Side-chain edits in a minibinder for a DUF2067 protein

The target is a DUF2067 domain-containing protein from Sulfolobaceae, possibly a single domain of it.

Target sequence: MIRLITKFGSKERDEDILVVVDDIKEVFKALREIVIINESLDLHVIDYNTFLRLLKEDPFYVNVLINGEHVINAMKIDNMNEIIEEAISKAKQLVDKECREGKNGISLAYYYLISRGIFPRNRHEVKEILGKDKGDDFSFICTAVDFNVVKLLSPA

Starting minibinder: MKTLDLTVDEEGKIKLDSDDFEVLEDDGNTLTFRDKDSGDVYTVTVTKDGDRQTVELYDNDGDEKARIEVRRKLKLRIIFD

Here is the predicted structure of the unmutated complex.
């Protein structure tokens, strides 16, 4: 059974599509139903049980589930509030990890916003919220984490 | 959990990046690869018609498993198990 077909990401030339199926044999059936004529395709295909695990490990997939333009949605999730809370907590850990690893790209920006309870629809909305009109360097996020600590220690 | 990353660039060149699959043959527009766990063999073929590319996946018996049509390029990530 196809559990989810959803479009996510920006309105630019690339089509970003996530497909969730019950098992690997259904992947091929889902792929035969997808025809993208006028765009490049960035296609993610995941079996249902793996997707449920990824929802716990990577807030990106929680964001796609929340914000995607669902063509087919047969997901039945009874604990969505818990999944969202866990995604926020996990995003905080991923911000710290990416900062320690010296990463400064769009994934850091996504995880930072999610860690604050904001689930941006695409990279355009990320840049709109953060005010970065030029370039993709989000290293100020790692300084902002440090400023939060300094702010707590500063007389206010 | 197994991951297969397959890309087809604008010229029809196929690239596979995976720890769980190994490339057996690479003939430009056709790539044959094996699932390291099951031993199953698959073939990806790319056909170009203008700026439209048709990417077809076949199993070891020659049965078509997938067909994807894109204008320029394909990035495909399959995550399963």
């Amino acid at each position: 059974m196809i559990r989810l077909i959803t479009k996510f990401g920006s309105k630019e030339r690339d089509e970003d599509i996530l497909v969730v199926v019950d098992d690997i044999k259904e992947v091929f059936k889902a792929l035969r139903e997808i025809v993208i004529i006028n765009e490049s395709l960035d296609l993610h295909v995941i079996d249902y049980n793996t997707f449920l695990r990824l929802l716990k490990e990577d807030p990106f997939y929680v964001n796609v589930l929340i914000n995607g333009e669902h063509v087919i949605n047969a997901m039945k999730i009874d604990n969505m509030n818990e999944i969202i809370e866990e995604a926020i907590s996990k995003a905080k850990q991923l911000v710290d990890k990416e900062c320690r690893e010296g990463k400064n790209g769009i994934s850091l920006a996504y995880y930072y916003l999610i860690s604050r309870g904001i689930f941006p629809r695409n990279r355009h909305e990320v840049k709109e919220i953060l005010g970065k009109d030029k370039g993709d360097d989000f290293s100020f996020i790692c300084t902002a984490v440090d400023f939060n600590v300094v702010k707590l220690l500063s007389p206010a | 959990m197994k991951t297969l990353d397959l890309t087809v660039d604008e010229e029809g060149k196929i690239k596979l990046d995976s720890d769980d699959f190994e490339v057996l043959e690479d003939d430009g527009n056709t790539l044959t690869f094996r699932d390291k766990d099951s031993g199953d063999v698959y073939t990806v073929t790319v056909t170009k018609d203008g700026d439209r590319q048709t990417v077809e996946l076949y199993d070891n018996d020659g049965d078509e498993k997938a067909r994807i049509e894109v204008r320029r390029k394909l990035k495909l990530r399959i995550i399963f198990d």

All structures and binding outcomes here come from computed models of the complex, not from measurements.

1. The first edit is K65L, at a binder strand position where lysine rests against target F28. Predicted engagement of the target is essentially unchanged, so the starting design remains the baseline. Leucine touches the same ring, and the extra hydrophobicity apparently buys nothing.

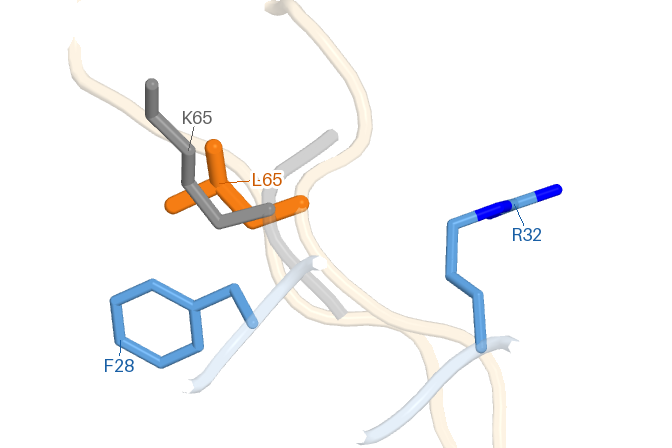
K65L beside target F28 and R32, with the old side chain gray, the new one orange and target residues blue. Here and below, any dashes link polar atoms that lie close in one sampled model; the text counts only contacts that most of the models share.

2. K75R alters the binder's last strand, where K75 pairs through its backbone with target L41 and L43 and forms a salt bridge to target D42. The modelled grip neither tightens nor loosens, and the baseline stays. Arginine lies against D42 without the salt bridge but keeps the strand pairing, which may matter more.

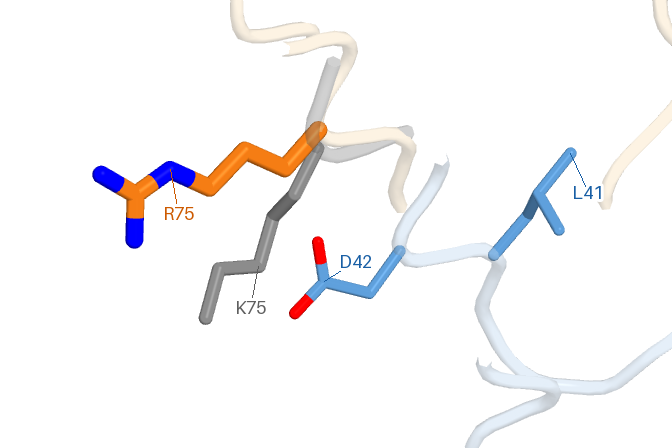
K75R with target L41 and D42.

3. E69F replaces a glutamate that touches target V35 and makes a backbone hydrogen bond with target I36. My read of the prediction is probably no real difference in affinity, so the edit is not kept. The ring covers V35 and target I37, but the backbone bond goes, perhaps an even trade.

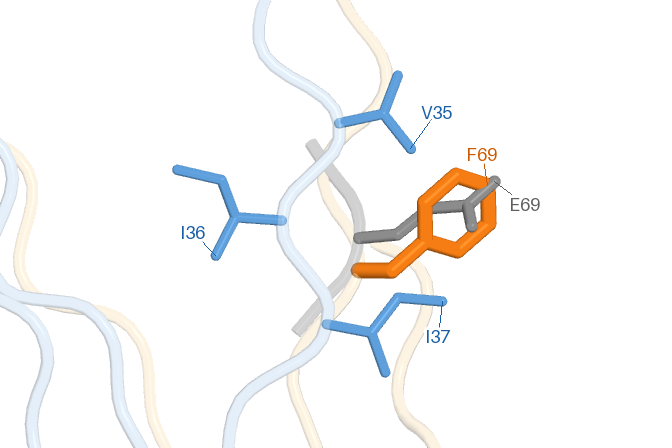
E69F with target V35, I36 and I37.

4. In R71K+K73R+I79K, the outgoing loop residue R71 contacts target N38 and E39. On the last strand, K73 contacts target S40 and L41, while I79 pairs with target V45 and D47 and leans on target I46 and L54. The complex is predicted to bind more tightly, and this mutant becomes the baseline. K71 bonds to the N38 backbone, R73 reaches target D14 despite nearby target R13, and K79 hydrogen-bonds to target Y61. Binder R77 also gains a salt bridge to target D42. Better charge pairing is a plausible reason, though no single edit can be credited.

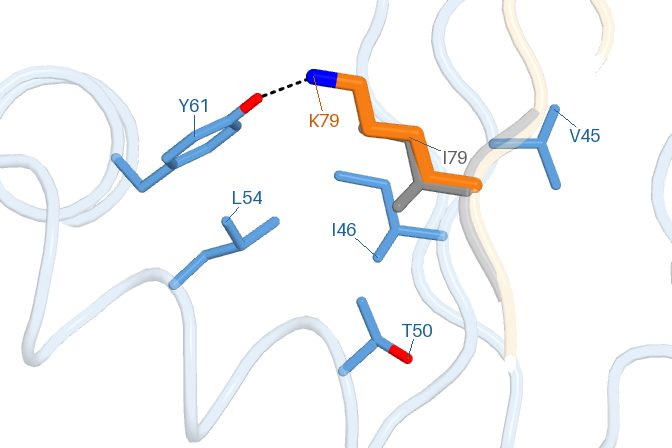
I79K with target V45, I46, T50, L54 and Y61.

5. M1R changes the binder's N-terminal residue, which sits against T50 on a target helix. Per the model, it probably impairs recognition, and it is dropped. Arginine finds a salt bridge with target E57 but also comes close to target R53, and that repulsion may outweigh the gain in this pose.

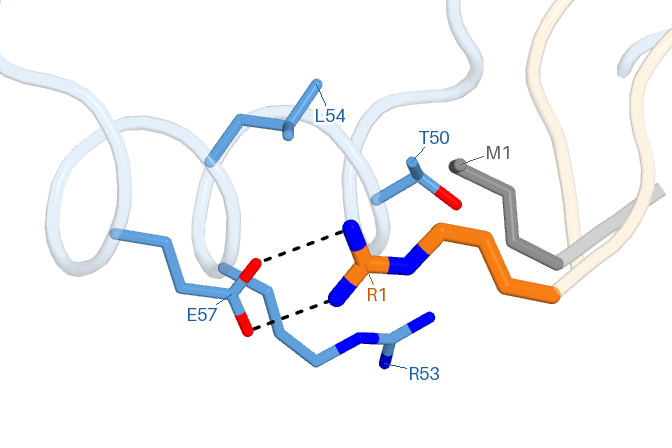
M1R with target T50, R53, L54 and E57.

6. K65T+K75R+K79I edits lysines whose side chains touch target F28, target D42, and target I46 and Y61, respectively. The mutant is predicted to perform better than the baseline and takes its place. T65 makes a backbone hydrogen bond to target R32, binder D59 and E64 settle against F28, and E64 forms a salt bridge with R32. R75 and I79 keep the strand pairing, though the Y61 bond goes. K75R alone was neutral earlier, so I suspect the closer fit to the F28 helix, but the edits are not separated.

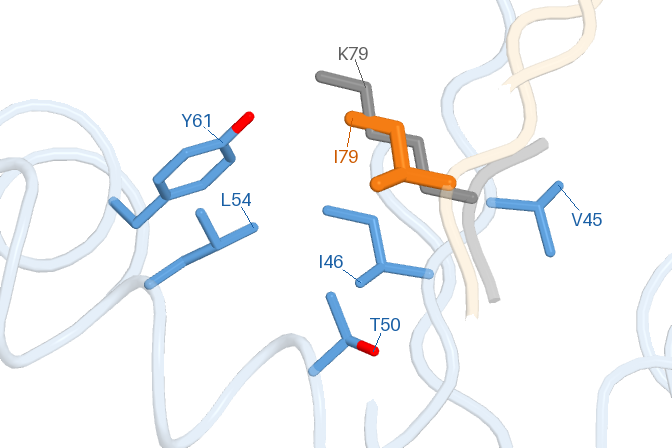
K79I with target V45, I46, T50, L54 and Y61.

7. F80Y adds a hydroxyl to a last-strand ring that lies against target I24 and D47. Predicted engagement wanes, so phenylalanine stays. Tyrosine keeps those neighbours, but binder Y42, D59 and E64 come off target F28. The hydroxyl may be awkward to accommodate here, shifting the binder's seat.

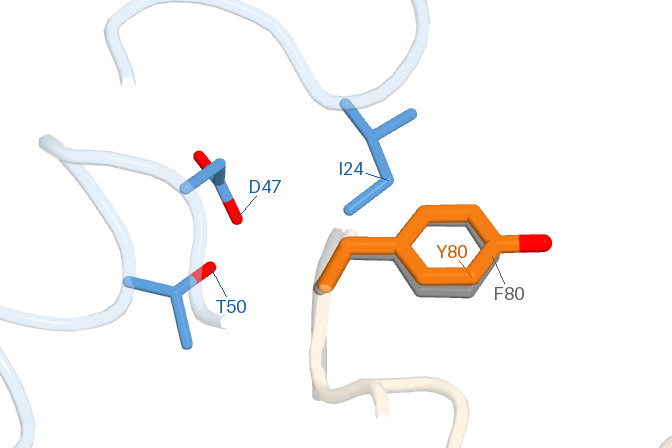
F80Y with target I24, D47 and T50.

8. R75F+R77H+I79L changes the strand that pairs with target L41 through D47, where both arginines touch target D42 and R77 forms a salt bridge with it. The modelled grip loosens sharply, and the baseline holds. Backbone pairing survives, F75 lies against target D14 and D42, and L79 touches target I46. H77 offers D42 only a hydrogen bond, and binder E64 loses its salt bridge to target R32. Removing positive charge beside an acidic patch is a likely cost.

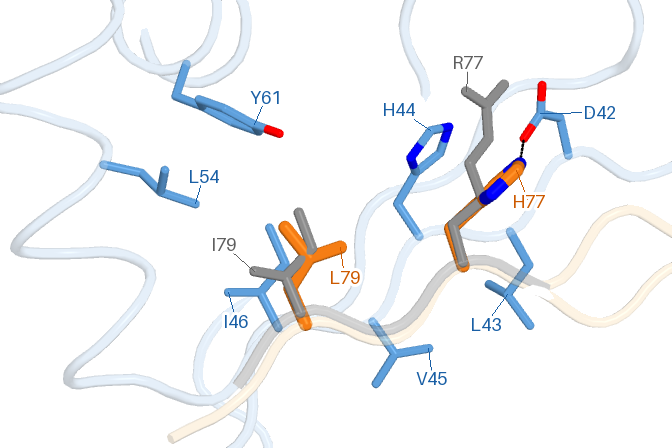
I79L and R77H with target D42, L43, H44, V45, I46, L54 and Y61.

9. Next comes D40E+I68A+K71R. Binder D40 forms a salt bridge with target K25, I68 rests on target L31, and K71 bonds to the target N38 backbone. I read the prediction as a probable large loss in affinity, and nothing is kept. E40 preserves the salt bridge, but A68 leaves L31 and only grazes target L41, while R71 merely brushes the target loop. Lost hydrophobic bulk at 68 is my main suspect, though it is not tested alone.

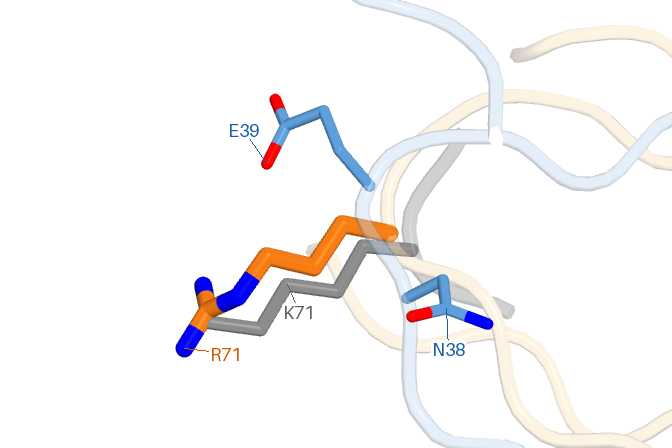
K71R with target N38 and E39.

10. M1R is tried on the current baseline, where methionine still touches target T50. The complex is predicted to bind more tightly, and this mutant is the new baseline. R1 again pairs with target E57, now without crowding target R53, and binder D40 settles onto target K25. The same edit thus has opposite outcomes in two backgrounds, plausibly because the salt bridge pays only when the neighbouring positive charge is avoided.

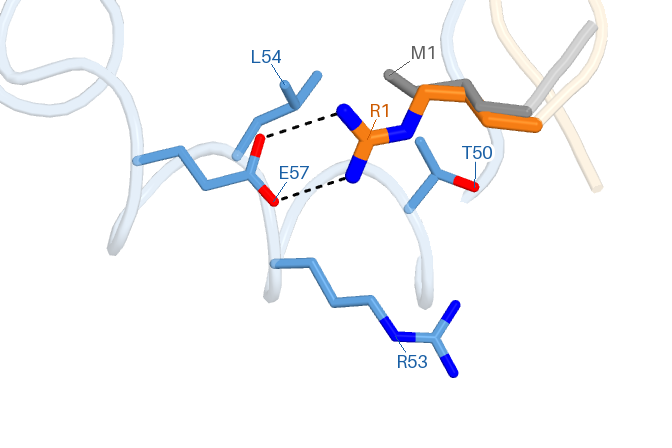
M1R with target T50, R53, L54 and E57.

11. In E56R+D59N+I79K, binder E56 has no stable target contact, D59 touches target F28 and forms a salt bridge with target K25, and I79 pairs with the target strand. The model says recognition is probably badly impaired, so the baseline stands. Neither R56 nor N59 holds a contact, and binder D40 also lets go of K25. K79 regains target Y61, as in an earlier improved mutant, so suspicion falls more on the lost acidic partners of K25.

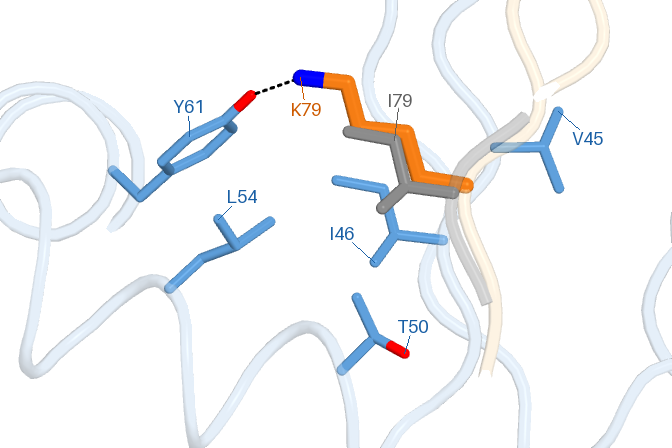
I79K with target V45, I46, T50, L54 and Y61.

12. E69T replaces a glutamate that now only skims target I36, I37 and N38. It is predicted to perform worse than the baseline and is set aside. Threonine rests on I37, yet the salt bridges from binder D59 to target K25 and binder E64 to target R32 disappear. The local contacts do not explain those distant losses.

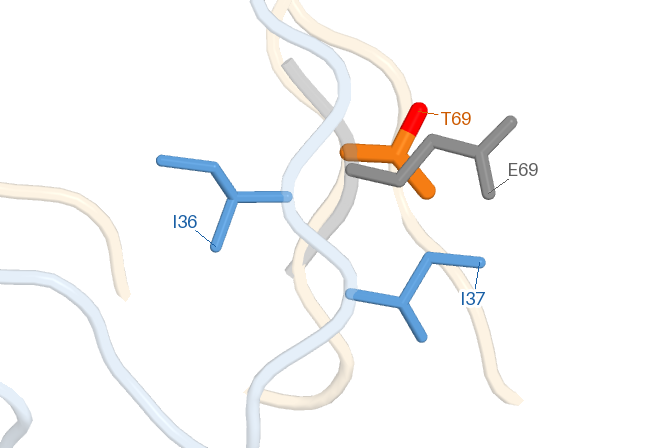
E69T with target I36 and I37.

13. A66L+E69A+R75E changes A66, tucked against target F28 and L31, along with the lightly engaged E69 and R75, which lies on target D42. Predicted engagement falls steeply, and the mutant is discarded. A69 bonds to the target I36 backbone, but L66 loses F28 and E75 puts a negative charge beside D42. That repulsion is a likely contributor, and leucine may also be too large at 66.

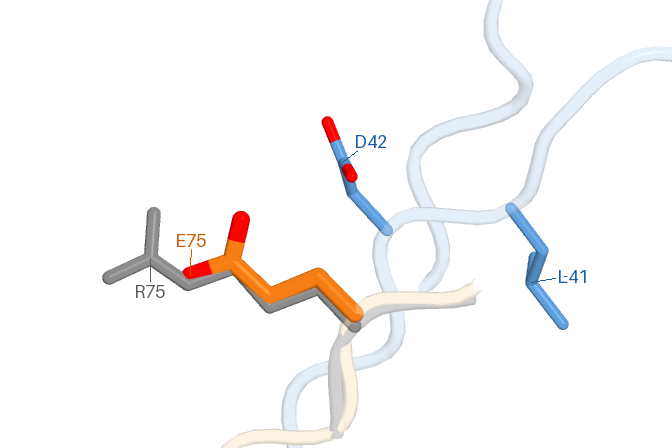
R75E with target L41 and D42.

14. In L57P+I68M+D81T, binder L57 touches target F28 and I68 touches target L31. Terminal D81 bonds to target D47, despite their like charges, and forms a salt bridge with target R53. The modelled grip loosens, so the baseline is retained. P57 keeps F28, M68 spans L31 and target L41, and T81 hydrogen-bonds to D47 and target T50. However, salt bridges to target R53, E57 and K25 are lost, and proline may distort its strand.

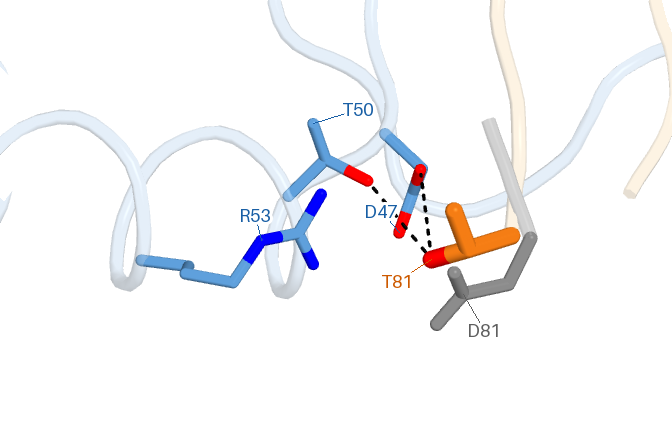
D81T with target D47, T50 and R53.

15. R1N+E64K+E69R replaces the salt-bridge partners of target E57 and R32, plus the glutamate skimming the target I36 loop. My read of the model is probably a major loss in affinity, and none of it carries forward. N1 hydrogen-bonds to target R53 and R69 to the I36 backbone, but K64 hardly reaches R32, and the bridges to target K25 go too. Added positive charge presumably suits that basic helix poorly.

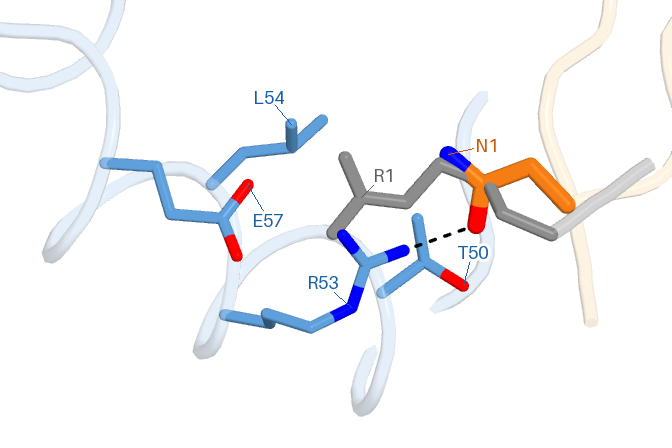
R1N with target T50, R53, L54 and E57.

16. In Y42V+R52K+K71E, binder Y42 lies on target F28, R52 grazes target I37, and K71 bonds to the backbone of target N38 and E39. The complex is predicted to bind far less tightly, leaving the baseline in place. V42 and K52 make no lasting contact, E71 keeps the backbone bond to E39 but not N38, and the bridges to target K25 vanish. Uncovering F28 and placing an acid beside E39 could both contribute.

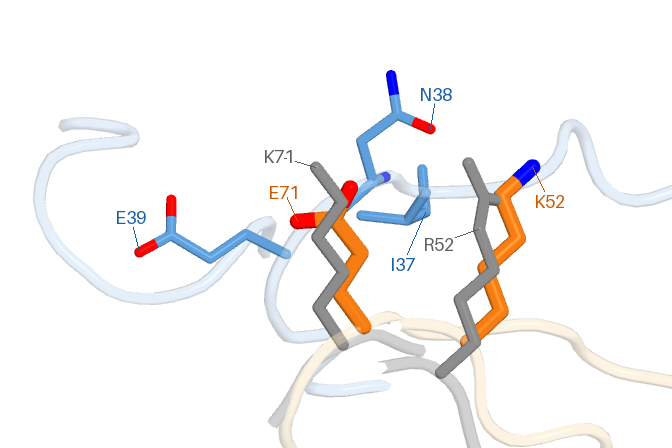
K71E and R52K with target I37, N38 and E39.

17. E64V+L74H+R77H changes E64, which contacts target F28 and R32, L74, which rests on target L41, and R77, which contacts target D42 and H44. Per the model, recognition is probably severely impaired, and the baseline is unchanged. No reliable pose emerges, so new contacts cannot be described. Removing salt-bridge partners while making a hydrophobic contact polar may simply be too much at once.

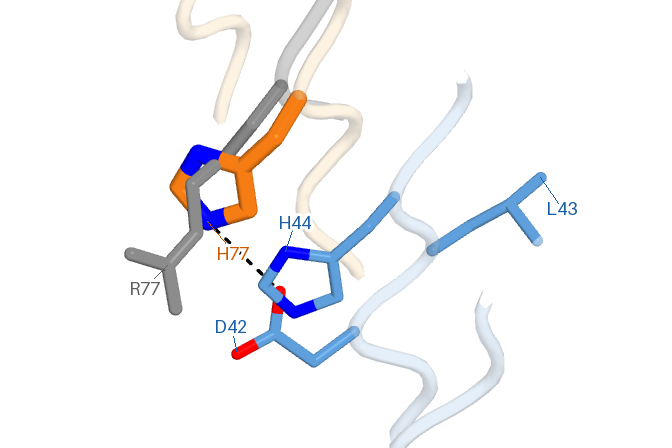
R77H with target D42, L43 and H44.

The best design is mutant 10, which differs from the start by M1R+K65T+R71K+K73R+K75R. It is predicted to bind far better than the start, with a confidently modelled interface.

Final sequence: RKTLDLTVDEEGKIKLDSDDFEVLEDDGNTLTFRDKDSGDVYTVTVTKDGDRQTVELYDNDGDETARIEVKRRLRLRIIFD

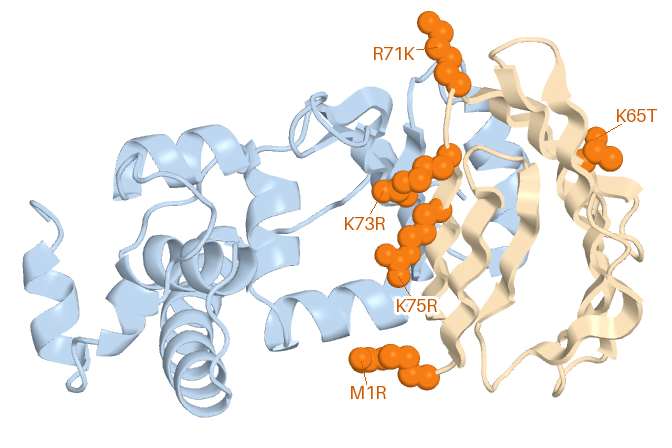
The final complex, with the target pale blue, the binder pale orange and side chains that differ from the start as orange spheres.

For this target, the predictions favor a binder strand, here residues 73 to 79, that pairs backbone to backbone with target L41 through D47. Its hydrophobic side carries L74, L76, I78 and F80 against target L41, L43, V45 and I24. Its other side appears to suit positive charge, with R73 reaching target D14 and R75 and R77 beside target D42.

Along the target's F28 helix, the models favor binder Y42, L57 and a small A66 around the ring, and a bulky hydrophobic residue at 68 against target L31. Acids at binder 40 and 59 meet target K25, and one at 64 meets target R32. At the termini, binder D81 pairs with target R53, and R1 with target E57, provided it stays clear of R53.

The single edits argue against tyrosine at binder 80 and threonine at 69, and show no predicted gain from extra hydrophobicity at 65 or 69. Less certainly, because the edits came in groups, the predictions discourage acids facing target D42 or E39, histidine at binder 77, shrinking binder 42 or 68, and removing the acids that face target K25 and R32.